# Fitting a helical minibinder to a DUF4376 domain-containing protein

A surface that mixes greasy side chains with charged ones poses an awkward problem. A binder gains by covering nonpolar carbon, but pays for polar groups that it strips of water and leaves without a partner. This site on a DUF4376 domain-containing protein from Rhodobacterales presented that mixture to a 64-residue minibinder.

Target sequence: MPNIDLSQLVTAEDKATTARAAKYADLADLRWQRETGGLDLPDGLSVTTTREAQAQIASTVQNISAGLITEPVAWKLASGWADLTAAQITVIAGAVTDHVRCCFTAERNVAGQLAAQPGSLSGIDLDTIFGTAYAQAAQQWS

Starting binder sequence: MSEADLLVGIQFIFDAFFYDYPGAGLRRITRAAERKFRRFFGRSLEQTRRLAREALRRRGLRLN

Folding the sequences together gives this model.
């Protein structure tokens, strides 16, 4: 039997575990990129969906409800300036919330697919399977 | 929020569904829009259906 070498402390099993963990990290990064990458609305409107924008939309809804801001509110969208009514802001906030839900639902779905494959994950195209899972979540009516 | 404001809201929701699901049937889109409206605005089924019918009427559409 060969003598134990310190370079053998990193086993094939350790390398496989590390590679799988890296794939799950790539999935989380993809979800974050899609979550924060904006949301297209009808009539060419696009909404910024960074974590800051998500918080700003929620705050605006609250401030309108509390009477601290009057409508219409001048709002800088990714597509340009718009004057938004309380009703439009409410719909946009709901749409952004649904978008974030779909992103996390898709991540969970894809993570389940990865867990079902005990071997190498190197051949898996995360963009494609995430996109499919997102579309499936977006079509759920809840 | 006034009835006029609520009408703007459900019209915006209809716009989104027609944009995202151009091949879907009108009855299916209408039910989806009603569910989103109730979830977003917390209004009764009766008021929601009334507003949805008005939004459809303004688009020249109606459910049979």
């Amino acid at each position: 039997m060969p003598n134990i070498d310190l370079s053998q402390l990193v086993t094939a099993e350790d390398k496989a575990t590390t590679a799988r963990a890296a794939k799950y990290a790539d999935l989380a990064d993809l979800r974050w990129q899609r979550e924060t990458g904006g949301l297209d609305l009808p009539d060419g409107l696009s909404v910024t969906t960074t974590r800051e924008a998500q918080a700003q939309i929620a705050s605006t809804v609250q401030n309108i409800s509390a009477g601290l801001i009057t409508e219409p509110v001048a709002w800088k969208l990714a597509s340009g300036w718009a004057d938004l009514t309380a009703a439009q802001i409410t719909v946009i906030a709901g749409a952004v919330t649904d978008h974030v839900r779909c992103c996390f639902t898709a991540e969970r779905n894809v993570a389940g697919q990865l867990a079902a494959q005990p071997g190498s994950l190197s051949g898996i195209d995360l963009d494609t399977i995430f996109g499919t899972a997102y579309a499936q979540a977006a079509q759920q009516w809840s | 929020m006034s009835e006029a404001d609520l009408l703007v809201g459900i019209q915006f929701i209809f716009d989104a569904f027609f944009y995202d699901y151009p091949g879907a049937g009108l009855r299916r889109i209408t039910r989806a829009a009603e569910r989103k409206f109730r979830r977003f605005f917390g209004r009764s089924l009766e008021q929601t259906r009334r507003l949805a019918r008005e939004a459809l009427r303004r688009r020249g559409l109606r459910l049979n």

All structures and outcomes described here are computed predictions that have not been checked by experiment. Each trial was built on and compared with the baseline, meaning the best design up to that point.

## Trial 1: R35L

R35L, in the binder's second helix, was predicted to weaken binding. The arginine had only grazed the target's W141, and the leucine variant could not be placed reliably on the target. So slight a contact did little to explain the loss.

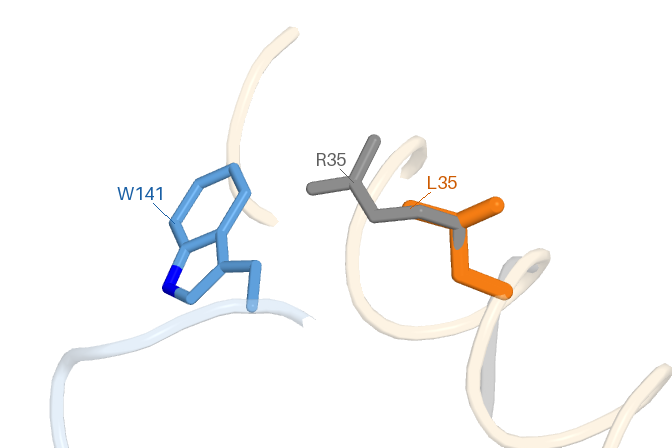
R35L overlaid on the baseline pose, with the old side chain in gray, the new one in orange and target W141 in blue. Throughout, dashed lines are the polar contacts of just the one model drawn; the description keeps to bonds found in a majority of the models.

## Trial 2: Y19R/A33P

Predicted binding weakened with Y19R/A33P. Binder Y19, in the first helix, had rested against target P42, while A33, in the second, had no lasting contact. No dependable pose emerged. Losing the aromatic ring or disrupting a helix with proline could each have been responsible.

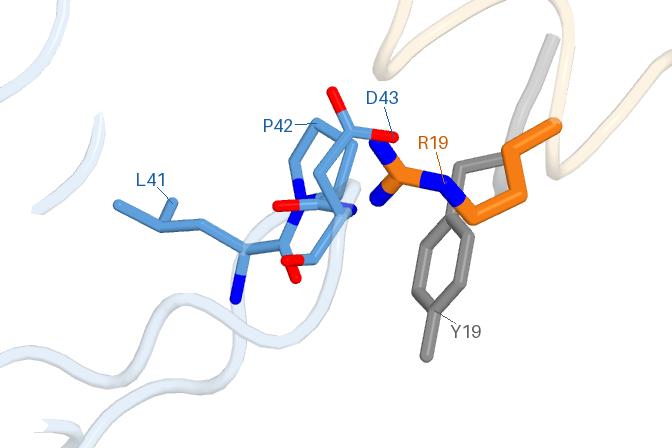
Y19R overlaid on the baseline pose, beside target L41, P42 and D43.

## Trial 3: A32G

The second-helix substitution A32G was predicted to weaken binding. Alanine's methyl group had lain against target W141, and without it the binder's placement became uncertain. Glycine has no side chain and makes a backbone more flexible, so it may have loosened the helix.

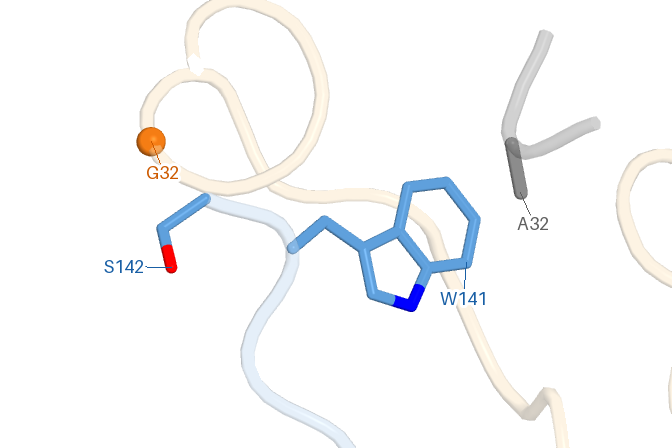
A32G superimposed on the baseline pose, near target W141 and S142.

## Trial 4: R35M

With R35M, binding was expected to weaken. Methionine kept much of arginine's length without its charge, but gave no convincing arrangement near target W141. Taken with leucine, this suggested that binder position 35 preferred a polar or charged tip. The starting design remained the baseline.

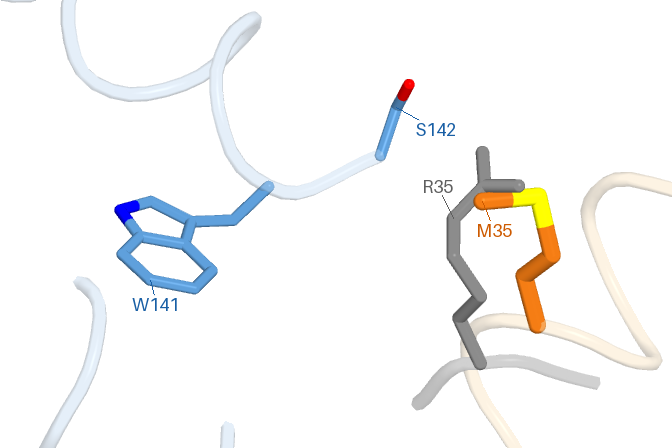
R35M with target W141 and S142.

## Trial 5: F40Y

F40Y, in the second helix, was predicted to strengthen binding greatly. Tyrosine retained phenylalanine's packing against target V91 and G94, and added hydrogen bonds to target D98 and the backbone of G94 and A95. Binder F12 also gained contact with target P42.

The ring apparently covered the nonpolar part of the target helix while its new hydroxyl satisfied polar groups alongside. F40Y was carried forward.

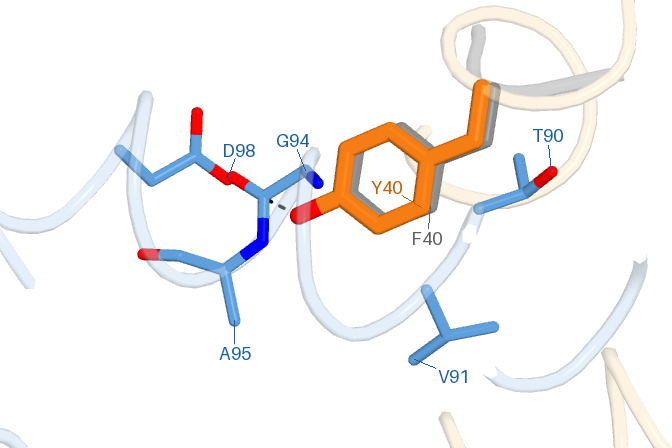
F40Y with target T90, V91, G94, A95 and D98.

## Trial 6: Y40L

Y40L sharply weakened predicted binding. Leucine still reached target V91 but gave up the G94 packing and all of tyrosine's hydrogen bonds. Elsewhere, binder F12 left target P42, and a new hydrogen bond from binder Y21 to target W141 did not compensate. A merely greasy side chain seemed insufficient here.

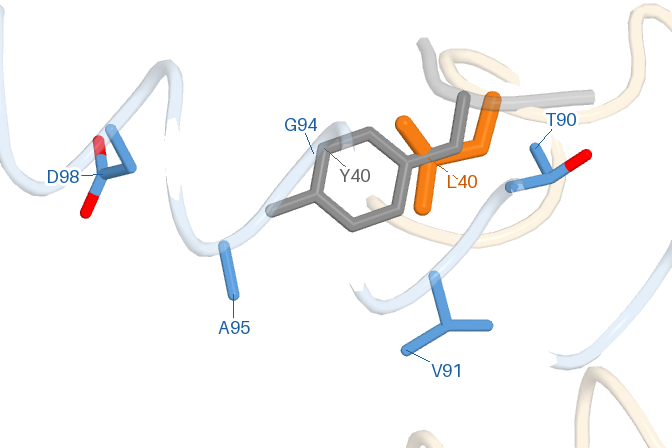
Y40L beside target V91, G94, A95 and D98.

## Trial 7: I29Y/R35W

Together, I29Y/R35W were predicted to weaken binding considerably. In the baseline, binder I29 leaned on target W141, while R35 hydrogen-bonded to that tryptophan's backbone and touched target S142. The variant had no trustworthy pose. Bulky rings may have crowded this part of the second helix, although neither substitution was tested alone.

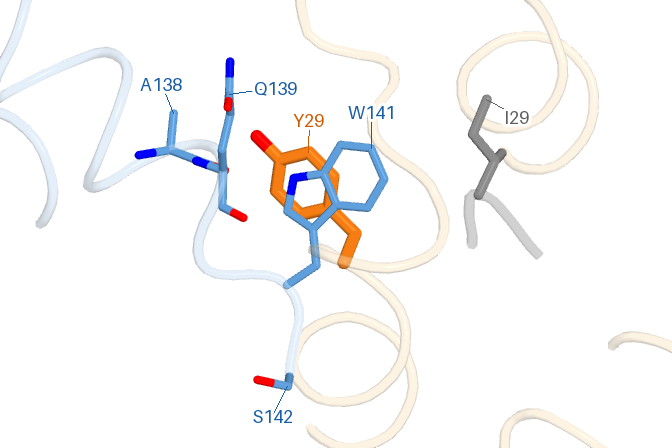
I29Y overlaid on the baseline pose, with target A138, Q139, W141 and S142.

## Trial 8: Y21I/F41V

Modelled binding became much weaker with Y21I/F41V. The binder's loop residue Y21 had hydrogen-bonded to the backbone of target A138 and touched Q139 and W141. Binder F41, in the second helix, had covered target A87, T90 and V91. The smaller, branched replacements probably lacked the reach of the rings, but an uncertain pose left the cause open.

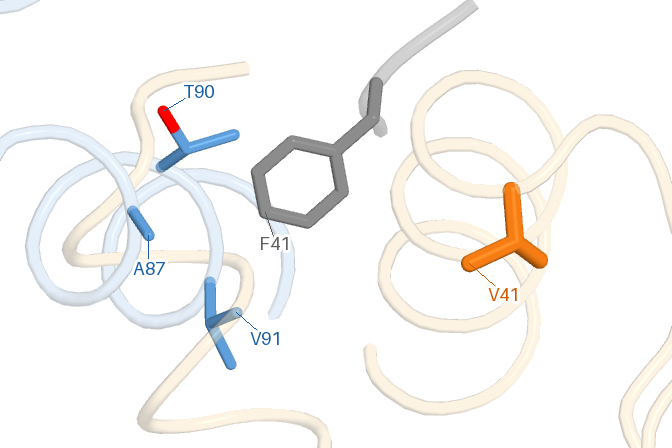
F41V superimposed on the baseline pose, facing target A87, T90 and V91.

## Trial 9: R39E

The charge reversal R39E was predicted to weaken binding severely. Binder R39 had formed a salt bridge from the second helix to target D98. The variant could not be positioned with confidence, but glutamate would plausibly have turned that attraction into repulsion.

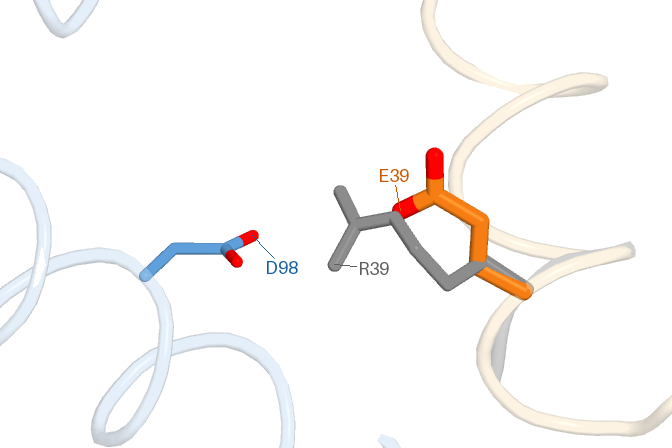
R39E overlaid on the baseline pose, next to target D98.

## Trial 10: F17A/G25S

F17A/G25S strengthened predicted binding. Alanine removed the contact between binder F17, in the first helix, and target W141. Loop position 25 had no steady partner before or after.

Elsewhere, binder Y19 gained target D40, and binder R35 and R39 hydrogen-bonded to the target backbone at S142 and W141, respectively. Binder F12 and A16 lost target P42, and binder Y21 lost target Q139. The benefit may have come from this resettling, with neither substitution separately creditable. Both entered the baseline.

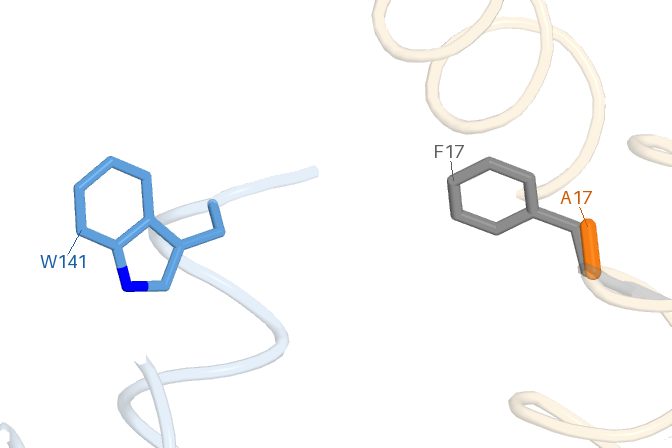
F17A beside target W141.

## Trial 11: F41M

Binding was predicted to weaken markedly with F41M. Methionine kept target A87 and T90 but missed V91, and binder Y19 slipped away from target D40 and L41. A flexible chain was apparently a poor stand-in for a broad, rigid ring.

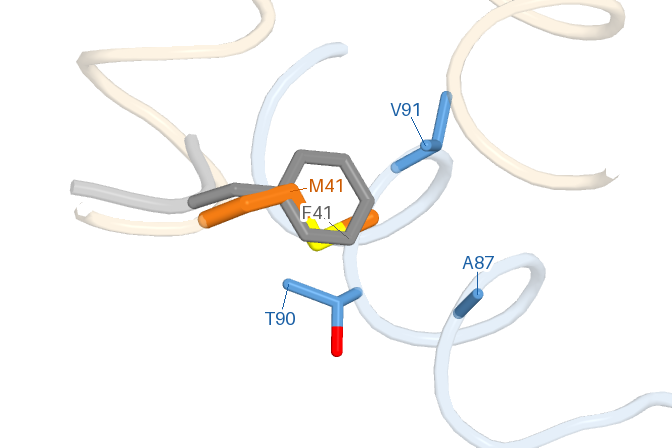
F41M with target A87, T90 and V91.

## Trial 12: R28L

R28L left predicted binding essentially unchanged. This second-helix arginine had only brushed target Q139, and leucine found no consistent partner. Binder D15 also lost its packing against target P42. Neither contact seemed important, and the baseline kept R28.

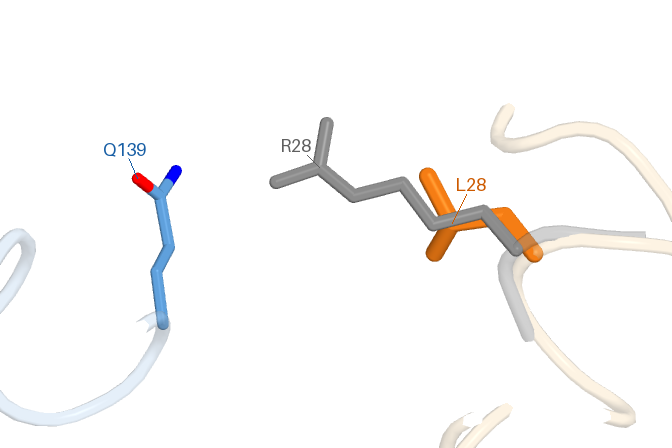
R28L near target Q139.

## Trial 13: A32I

A32I was predicted to strengthen binding. The contacts did not explain why: alanine had skimmed target S142, isoleucine made no persistent target contact, and binder R35 lost its hydrogen bond to the S142 backbone. Better packing within the binder was one possibility. The substitution was carried forward.

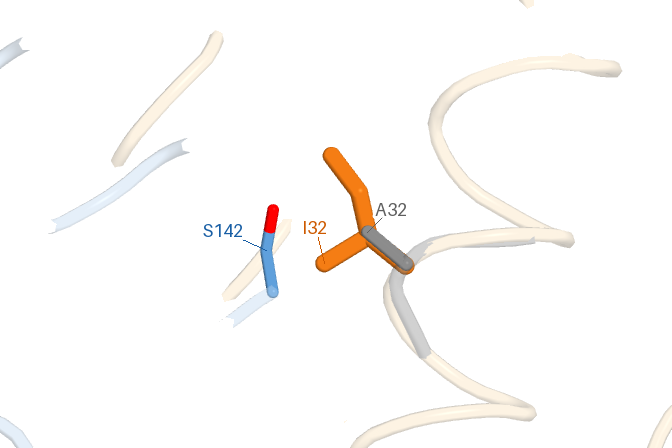
A32I near target S142.

## Trial 14: F12Y/F41I

The pair F12Y/F41I greatly weakened modelled binding. Binder F12, in the first helix, had spanned target Q88, V91 and I92, whereas tyrosine held only I92. Binder I41 kept target T90 and V91 but lost A87, and binder Y19 came away from target D40, L41 and P42.

A hydroxyl may have been unwelcome in the largely nonpolar setting of position 12, or isoleucine too small for position 41. The trial could not separate these effects.

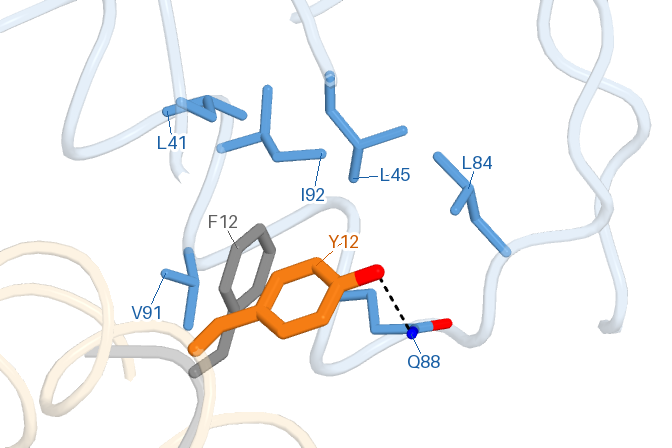
F12Y among target L41, L45, L84, Q88, V91 and I92.

## Trial 15: R28E/F41H

R28E/F41H was expected to weaken binding substantially. Binder E28 lost the faint touch on target Q139, and H41 retained target A87 and T90 but not V91. Its neighbor Y40 lost its hydrogen bonds to the target backbone and its packing against D98.

Because position 28 had tolerated leucine, the smaller, more polar ring at 41 was the likelier cause, though the new negative charge could have contributed.

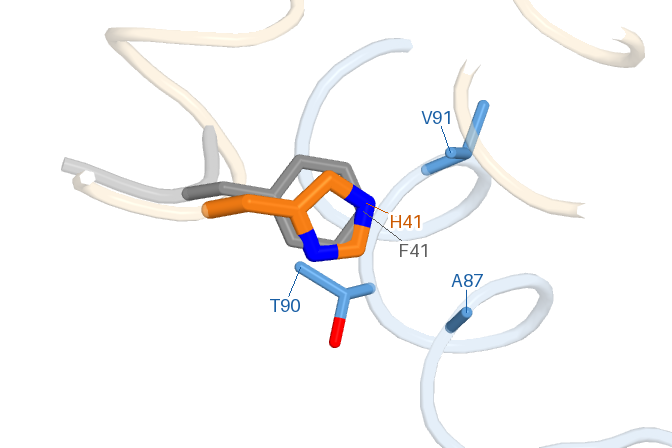
F41H facing target A87, T90 and V91.

## Trial 16: K36H/Y40T

For K36H/Y40T, the prediction was far weaker binding. Binder K36 had made only glancing contact with target D98, whereas Y40 had packed and hydrogen-bonded along the target helix. No reliable pose remained. Threonine's hydroxyl probably sat too close to the binder backbone to reach tyrosine's partners, although K36H may have shared the blame.

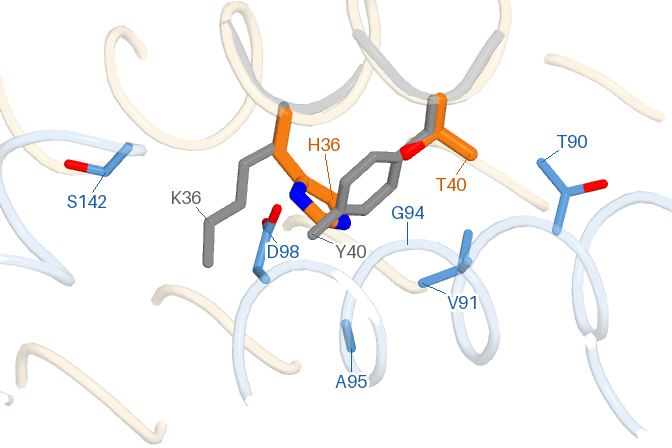
Y40T and K36H overlaid on the baseline pose, with target V91, G94, A95, D98 and S142.

## Trial 17: I32V

I32V made no appreciable difference to predicted binding. Valine settled against target S142, where isoleucine had lacked a steady contact, so an added contact did not guarantee a gain. Either branched side chain seemed acceptable, and I32 stayed.

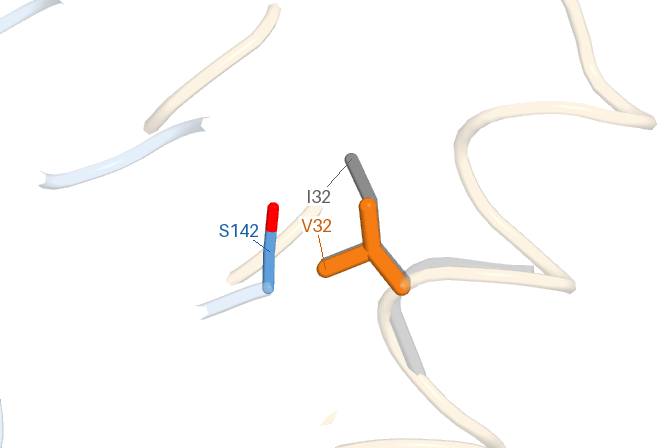
I32V beside target S142.

## Trial 18: Y19Q

Predicted binding held about level with Y19Q. Glutamine only skimmed target D40, L41 and P42, which tyrosine had covered, and binder Y40 lost its hydrogen bond to target A95. Binder F12 and A16 regained target P42, perhaps offsetting those losses. The baseline kept Y19.

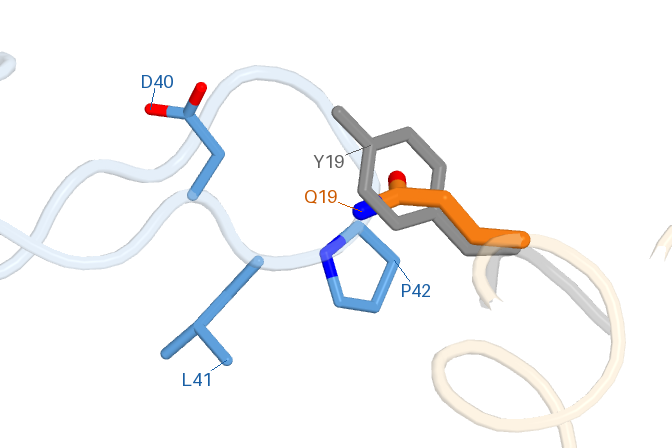
Y19Q with target D40, L41 and P42.

## The best design: F17A/G25S/A32I/F40Y

The baseline set in trial 13 was the best overall. It had a confidently modelled interface and was predicted to bind far more strongly than the starting design.

Final binder sequence: MSEADLLVGIQFIFDAAFYDYPGASLRRITRIAERKFRRYFGRSLEQTRRLAREALRRRGLRLN

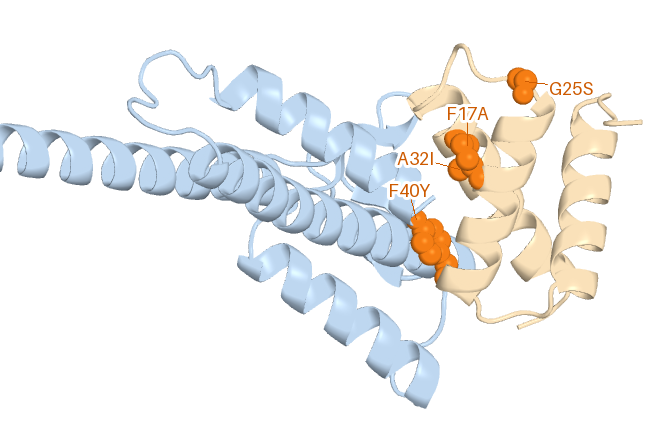
The final complex, with the target in pale blue, the binder in pale orange and the side chains of F17A, G25S, A32I and F40Y as orange spheres.

## What this target wants from a binder

The predictions favored an interface centered on binder positions 39 to 41, set against the target helix running from A86 past D98. Position 40 did best with tyrosine, whose ring covered target V91 and G94 while its hydroxyl reached the backbone and D98. Position 41 favored phenylalanine across target A87, T90 and V91, and position 39 favored arginine opposite target D98. From the first helix, binder F12 covered target Q88, V91 and I92, though it was never varied alone.

Around that core, the predictions favored isoleucine or valine at binder position 32, arginine at 35, and A17 together with S25. Positions 19 and 28 were more forgiving, accepting glutamine and leucine, respectively.

The changes to avoid were smaller or nonaromatic side chains at binder positions 40 and 41, a negative charge at 39, nonpolar replacements at 35, and glycine at 32.